Engineer: The target is the middle component of a three-component ABC system from an unclassified Bacillus, possibly just one domain of it.

Target sequence: MSIKHIENLSLNPFFCSHILHHFLSGCNSKNAHISVMYLVLPFVFYQDTRTILVKANKKSDIYSVFFDKKENRVSLVGMQERIEFFWEYTNQSLIVGHNEEKFFVDKKITAINVVDYKQMKNIQIREYFRAAHYLGIILSKYDFKDVFIKLGVTIV

Starting minibinder sequence: MKILSEFFKKYISPKIFESWLEDFIEQAKNEGLTNEEVLEFLDLIEKSVERFLKRVIKNNFSDKEAIKILKKLLKIVRKFKKKFK

Here is the predicted structure of the unmutated complex.
């Protein structure tokens, strides 16, 4: 994956905070542990994982989406490096979203209101929001520690 | 001292923000995005900056430097939007 390509497209924290907001809106309790938030941009901004996520549905889980098919497992290669690359962008986006009152930042990040990716008319932007939404559905099916174990990544 | 003004000075200065929008527009051109698609993205960003500014005025009005920076960011995104109307 080209880091340069990702940066050129949309690493603006005002845009990225929308992605985090759609992730939380997809979560079953409309919240997530703060460490899970650091997975969102790595999954959404990488074309291979984004493409997989936009094809998901409400019944999708981490195995059916990423692990059962060899070609989809490959999309998870380099995830730890992506987490580290996006770390500061996630921090910036949390600050922006909190101050815009999209969500409240504490030990848990809680959506203040729910957003619907279907309302975004722009197809390219909507795909980012849709990917975030389904990532929220998928990851919120598990305890957050199990998510990190399944993905083989660490968040410090 | 205000945490938001330090955040903006380090991570989202007017120069950095303008550079992000220039990079987006260059990429949009290379990807063949229409003027309407570019405007939709810029409009999303403008609304977010406006919302942030309104919230800072409401909740953190004493952080005048953050307000000043946000007003500059708003002018910048509006300048870019004019190019695509």
């Amino acid at each position: 994956m080209s880091i340069k390509h990702i940066e050129n497209l949309s690493l603006n924290p005002f845009f990225c905070s929308h992605i985090l907001h759609h992730f939380l809106s997809g979560c079953n309790s409309k919240n997530a542990h703060i460490s899970v938030m650091y997975l969102v941009l790595p999954f959404v901004f990488y074309q291979d994982t984004r493409t997989i996520l936009v094809k998901a549905n409400k019944k999708s889980d981490i195995y059916s989406v990423f692990f059962d098919k060899k070609e989809n497992r490959v999309s998870l290669v380099g995830m730890q490096e992506r987490i580290e690359f996006f770390w500061e962008y996630t921090n910036q986006s949390l600050i922006v979203g909190h101050n815009e009152e999209k969500f409240f930042v504490d030990k848990k990040i809680t959506a203040i209101n729910v957003v619907d990716y279907k309302q975004m008319k722009n197809i390219q932007i909507r795909e980012y929001f849709r990917a975030a939404h389904y990532l929220g559905i998928i990851l919120s099916k598990y305890d957050f520690k199990d998510v990190f174990i399944k993905l083989g990544v660490t968040i410090v | 001292m205000k945490i938001l003004s330090e955040f903006f000075k380090k991570y989202i200065s007017p120069k950095i923000f303008e550079s992000w929008l220039e990079d987006f527009i260059e990429q949009a051109k290379n990807e063949g995005l229409t003027n309407e698609e570019v405007l939709e993205f810029l409009d999303l960003i403008e609304k977010s900056v406006e919302r942030f500014l309104k919230r800072v005025i409401k909740n953190n009005f004493s952080d005048k430097e953050a307000i000043k920076i946000l007003k500059k960011l708003l002018k910048i995104v509006r300048k870019f939007k004019k190019k695509f109307k």

Analyst: All structures here are computer models, and the effects on binding are predicted from them rather than measured.

Engineer: The first design combines Phe41Arg and Ile45His in binder helix 3. Phe41 rests against the target's Phe15 and Ile125, and Ile45 against its Phe14 and Phe15. Is the pair harmful or helpful?

Analyst: Very harmful, the prediction suggests, so the starting design remains the reference. No reliable bound arrangement emerges. Charged and polar side chains probably suit this hydrophobic patch poorly, though neither substitution can be blamed alone.

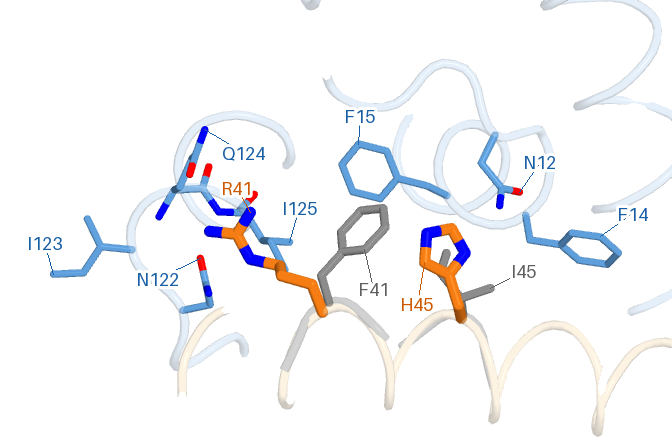
Phe41Arg and Ile45His overlaid on the earlier pose near target Phe14, Phe15 and Ile125, with old side chains gray, new ones orange and target residues blue. The close-ups each come from a single predicted structure, whose polar contacts are dashed; the discussion ignores those that don't recur across predictions.

Engineer: Binder Phe17, in helix 2, touches target Phe14. Does Phe17Ala help or hurt?

Analyst: It hurts predicted binding and is dropped. Ala17 keeps no consistent contact, presumably lacking the reach of the ring. Binder Tyr11 gains a hydrogen bond to target Glu88, while binder Glu37 loses its backbone bond to target Asn122.

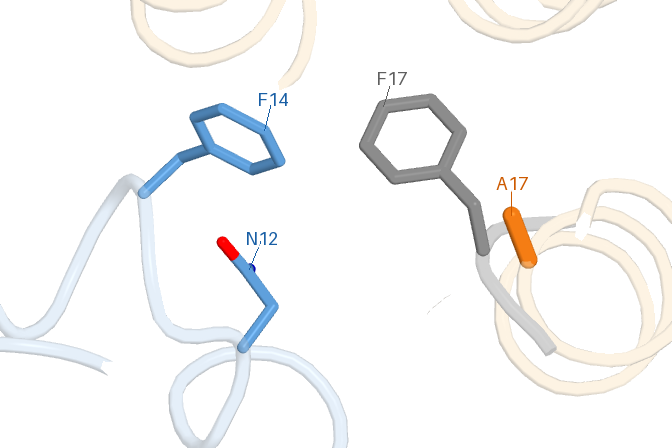
Phe17Ala beside target Asn12 and Phe14.

Engineer: Take Phe17Ile with Arg55His. Binder Arg55, in helix 3, lies against target Asn99, Glu100 and Glu101, forming a salt bridge with Glu101. Does this variant improve binding?

Analyst: No, a large predicted regression, and the reference stands. The model cannot place the binder with confidence. Isoleucine lacks the flat ring that meets target Phe14, and histidine is short and mostly uncharged, so either could contribute.

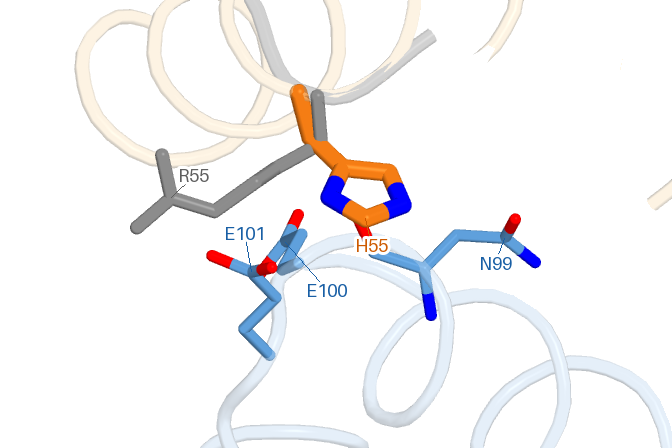
Arg55His beside target Asn99, Glu100 and Glu101.

Engineer: What about Phe17Gln with Asn59Met? Besides Phe17, this replaces a helix 3 residue that hydrogen bonds to target Glu101. Harmful or helpful?

Analyst: Severely harmful in the prediction, so neither is kept. The docking is again uncertain. Glutamine brings a polar group to a nonpolar contact, and methionine cannot donate asparagine's hydrogen bond, but their effects cannot be separated.

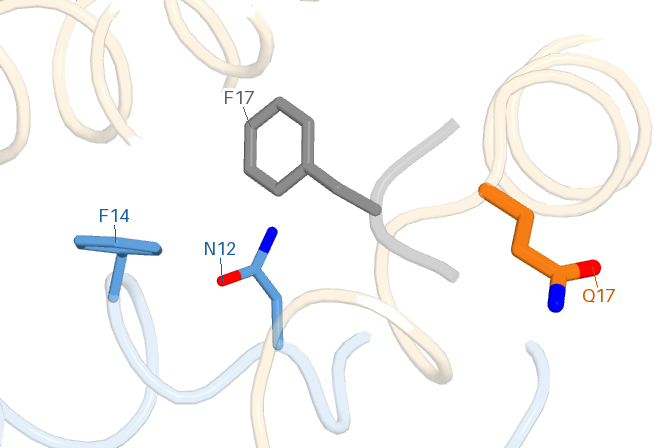
Phe17Gln overlaid on the earlier pose near target Asn12 and Phe14.

Engineer: Phe41Tyr adds a hydroxyl to the binder ring that meets target Phe15 and Ile125. Does it help or hurt?

Analyst: It helps predicted binding and becomes the reference. Tyr41 retains both contacts and shows no new one, so the contacts leave the gain unexplained. The hydroxyl may suit the polar edge of this patch.

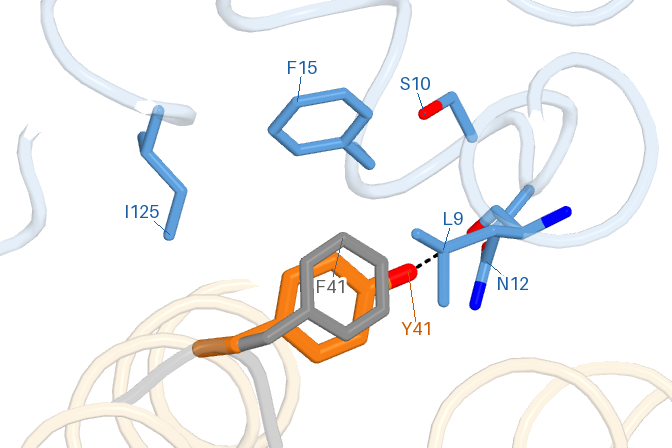
Phe41Tyr among target Ser10, Phe15 and Ile125.

Engineer: Next come Leu4Tyr in helix 1 and Phe52Tyr in helix 3. Binder Leu4 touches target Asn99, while Phe52 sits among target Phe14, Val96, Asn99 and Glu100. Is this an improvement?

Analyst: No, predicted binding is far worse, and both are discarded. Tyr4 only grazes Asn99. Tyr52 keeps its neighbours and adds a hydrogen bond to Asn99, and binder Met1 reaches target Val105. Burying a hydroxyl may be costly, but the contacts don't account for so large a loss.

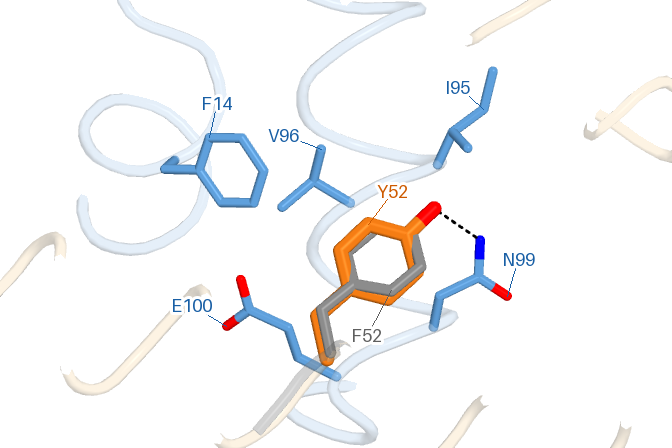
Phe52Tyr among target Phe14, Val96, Asn99 and Glu100.

Engineer: In binder helix 2, Trp20 lies on target Asn12 and Pro13, and Gln27 on target Leu9. Are Trp20Tyr and Gln27Lys harmful or helpful?

Analyst: Helpful, going by the prediction, and both join the reference. Tyr20 keeps those contacts, adds target Leu11 and makes a backbone hydrogen bond with target Ser10. Lys27 meets target Glu7. A slimmer ring may fit this loop better, and lysine may suit the nearby acid, though neither is tested alone.

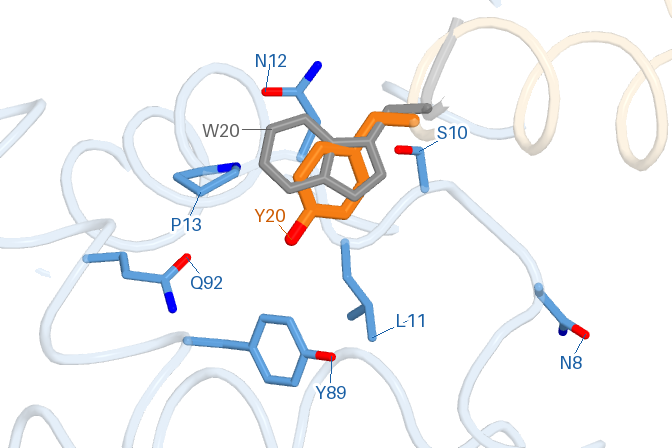
Trp20Tyr beside target Ser10, Leu11, Asn12 and Pro13.

Engineer: Now Ile12Leu with Glu31Arg. Binder Ile12, in a loop, contacts target Pro13 and Phe14, while Glu31 in helix 2 just brushes target Gln124. Do they help or hurt?

Analyst: They help in the model, and both are carried forward. Leu12 keeps the same partners. Arg31 lies against target Leu9 and hydrogen bonds to target Tyr128 and the backbone of target Asn8. Binder Lys27 also bonds to Asn8. Arginine's reach and hydrogen bond donors offer a plausible explanation, but leucine may contribute too.

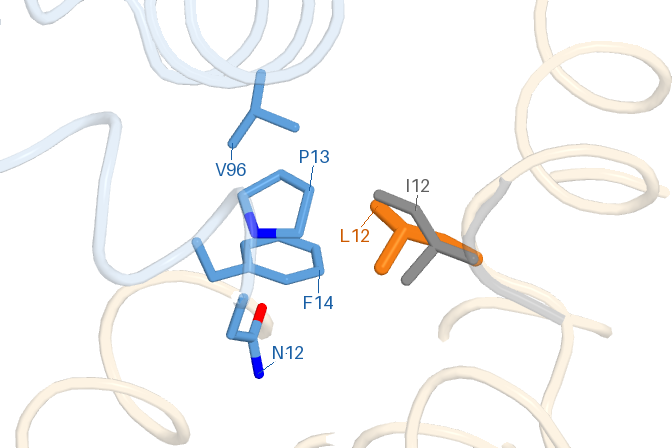
Ile12Leu beside target Pro13 and Phe14.

Engineer: Consider Phe8Ser and Leu12Arg. Binder Phe8, in helix 1, has only marginal contact with target Phe14, and Leu12 covers Pro13 and Phe14. Does the variant bind better?

Analyst: No, it is predicted to bind much worse and is set aside. Neither new residue holds a lasting contact. Binder Ile3, Phe7 and Ser48 gain contacts, but Tyr20 loses target Leu11, and Arg31 loses target Leu9 and Tyr128. Removing two hydrophobic side chains probably shifts how the binder sits.

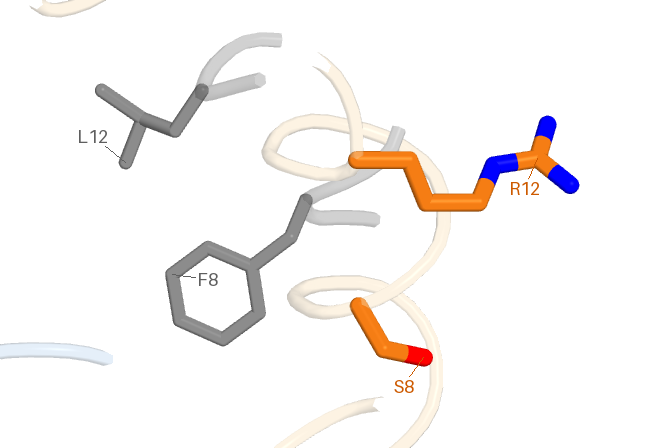
Leu12Arg and Phe8Ser, with the earlier binder overlaid on the new pose and no target residues drawn.

Engineer: Binder Phe7, in helix 1, leans on target Gln92, Ile95 and Val96, and Tyr20 spans target Leu11 to Pro13. Is Phe7Ala with Tyr20Leu harmful or helpful?

Analyst: Strongly harmful, by the prediction, so the reference holds. Ala7 falls out of regular contact, and Leu20 retains only Asn12. Losing two rings likely leaves both surfaces poorly covered.

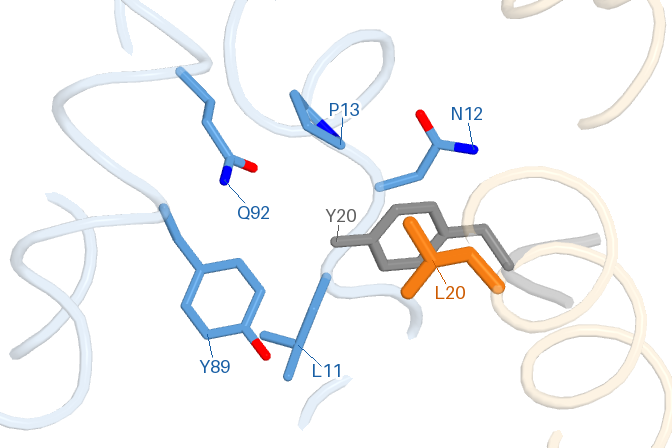
Tyr20Leu near target Leu11, Asn12 and Pro13.

Engineer: Suppose Tyr20Ser comes with Phe24Trp. Binder Phe24, one turn along from Tyr20, touches target Leu9. Does that help or hurt?

Analyst: It hurts predicted binding badly and is not retained. Ser20 merely skims target Ser10 and Asn12. Trp24 contacts Leu9 and Ser10, but binder Lys27 and Arg31 lose their bonds to target Asn8. Serine may leave a gap, or tryptophan may crowd the target loop.

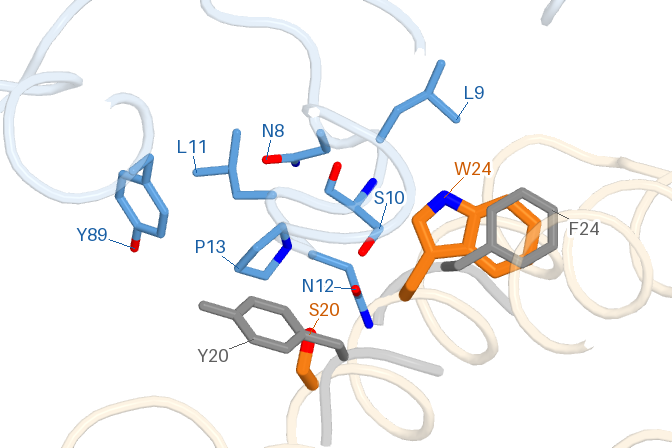
Tyr20Ser and Phe24Trp along target Asn8 to Pro13.

Engineer: Binder Leu44, in helix 3, contacts target Phe15 and His18. Is Leu44Val an improvement?

Analyst: No, predicted binding is about the same, and leucine stays. Val44 keeps His18 but loses Phe15, and binder Glu40 loses its hydrogen bond to the backbone of target Asn122. Perhaps a smaller hydrophobic residue suffices because binder Tyr41 and Ile45 also cover Phe15.

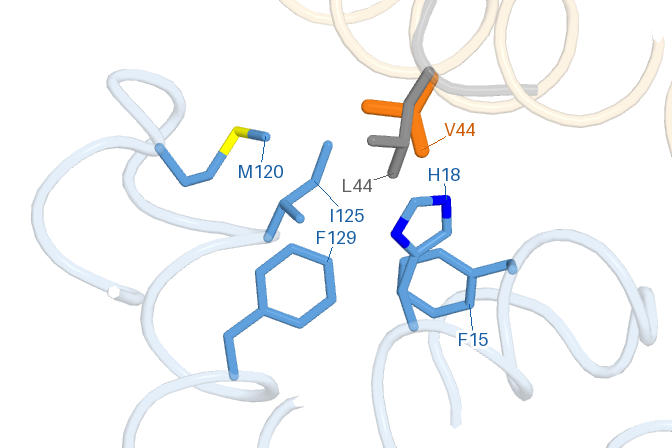
Leu44Val near target Phe15 and His18.

Engineer: Phe17Arg changes only the binder residue facing target Phe14. Harmful or helpful?

Analyst: Highly harmful, the model indicates, so Phe17 stays. No dependable complex is predicted. Together with the alanine result, this suggests that the position needs a large nonpolar surface, which a long charged side chain cannot supply.

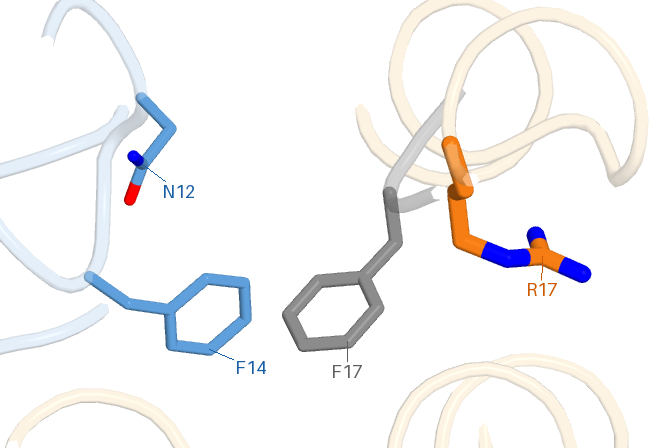
Phe17Arg beside target Asn12 and Phe14.

Engineer: How about Phe17Ser with Tyr41Trp? In the current reference, binder Tyr41 touches target Ser10, Phe15 and Ile125 and hydrogen bonds to Ser10. Help or hurt?

Analyst: Predicted binding suffers greatly, and neither is adopted. The binder's placement is unresolved. Tryptophan is bulkier and lacks the hydroxyl, but losing Phe17 could be enough by itself, so this says little about Trp41.

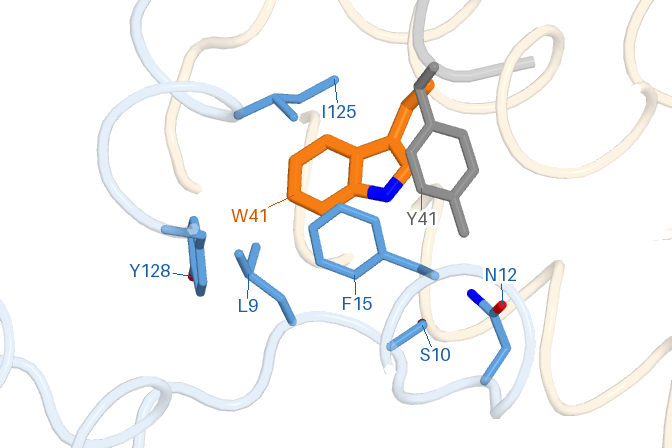
Tyr41Trp among target Ser10, Phe15 and Ile125.

Engineer: Take Tyr20Thr, facing target Leu11 to Pro13, with Glu40Asp in helix 3. Binder Glu40 touches target Asn122 and bonds to its backbone. Does this improve binding?

Analyst: No, a predicted regression, leaving the reference unchanged. Thr20 contacts only Asn12, with a hydrogen bond. Asp40 still bonds to Asn122, while binder Tyr41 loses target Ile125. The polar contacts apparently cannot replace the ring's broad coverage, though the shorter acid may also matter.

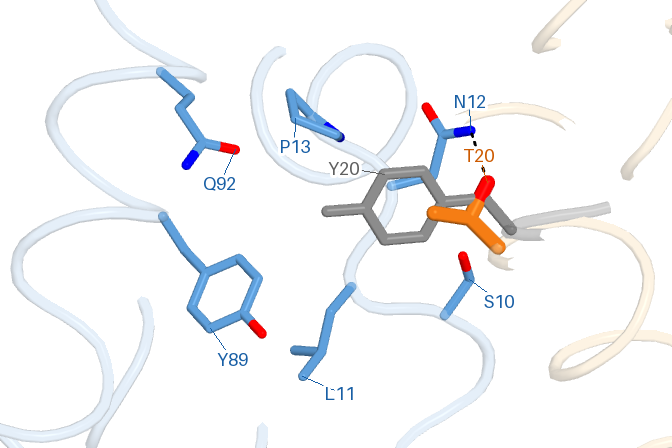
Tyr20Thr near target Leu11, Asn12 and Pro13.

Engineer: Which design is best overall?

Analyst: The one carrying Ile12Leu, Trp20Tyr, Gln27Lys, Glu31Arg and Phe41Tyr. It is predicted to bind far better than the start, with a confidently modelled interface.

Its sequence is: MKILSEFFKKYLSPKIFESYLEDFIEKAKNRGLTNEEVLEYLDLIEKSVERFLKRVIKNNFSDKEAIKILKKLLKIVRKFKKKFK

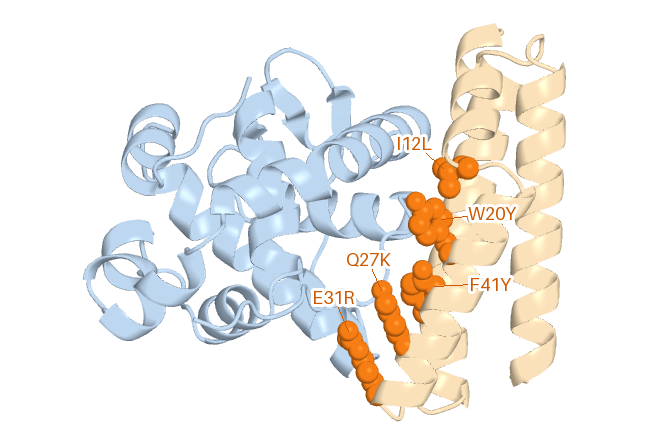
The whole final complex, with the target pale blue, the binder pale orange and side chains that differ from the start as orange spheres.

Engineer: What does this target want from a binder?

Analyst: The predictions favor hydrophobic cover over target Pro13, Phe14 and Phe15, supplied by binder Leu12, Phe17, Ile45, Val49, Phe52 and Leu73, with Phe7 on target Ile95 and Val96. They favor tyrosine at binder position 41, where its ring meets target Phe15 and Ile125 and it can hydrogen bond to Ser10. An aromatic ring at binder 20 suits target Leu11 to Pro13, while binder 44 tolerates leucine or valine.

Around the rim, they favor long, positive side chains: binder Lys27 and Arg31 near target Asn8, and Arg55 against target Glu101. That evidence, like the evidence for Tyr20, comes from paired substitutions.

They disfavor replacing Phe17, shrinking the rings at binder 7 and 20, and putting charge into the hydrophobic centre. An extra hydrogen bond does not guarantee better predicted binding, especially when packing is lost alongside it.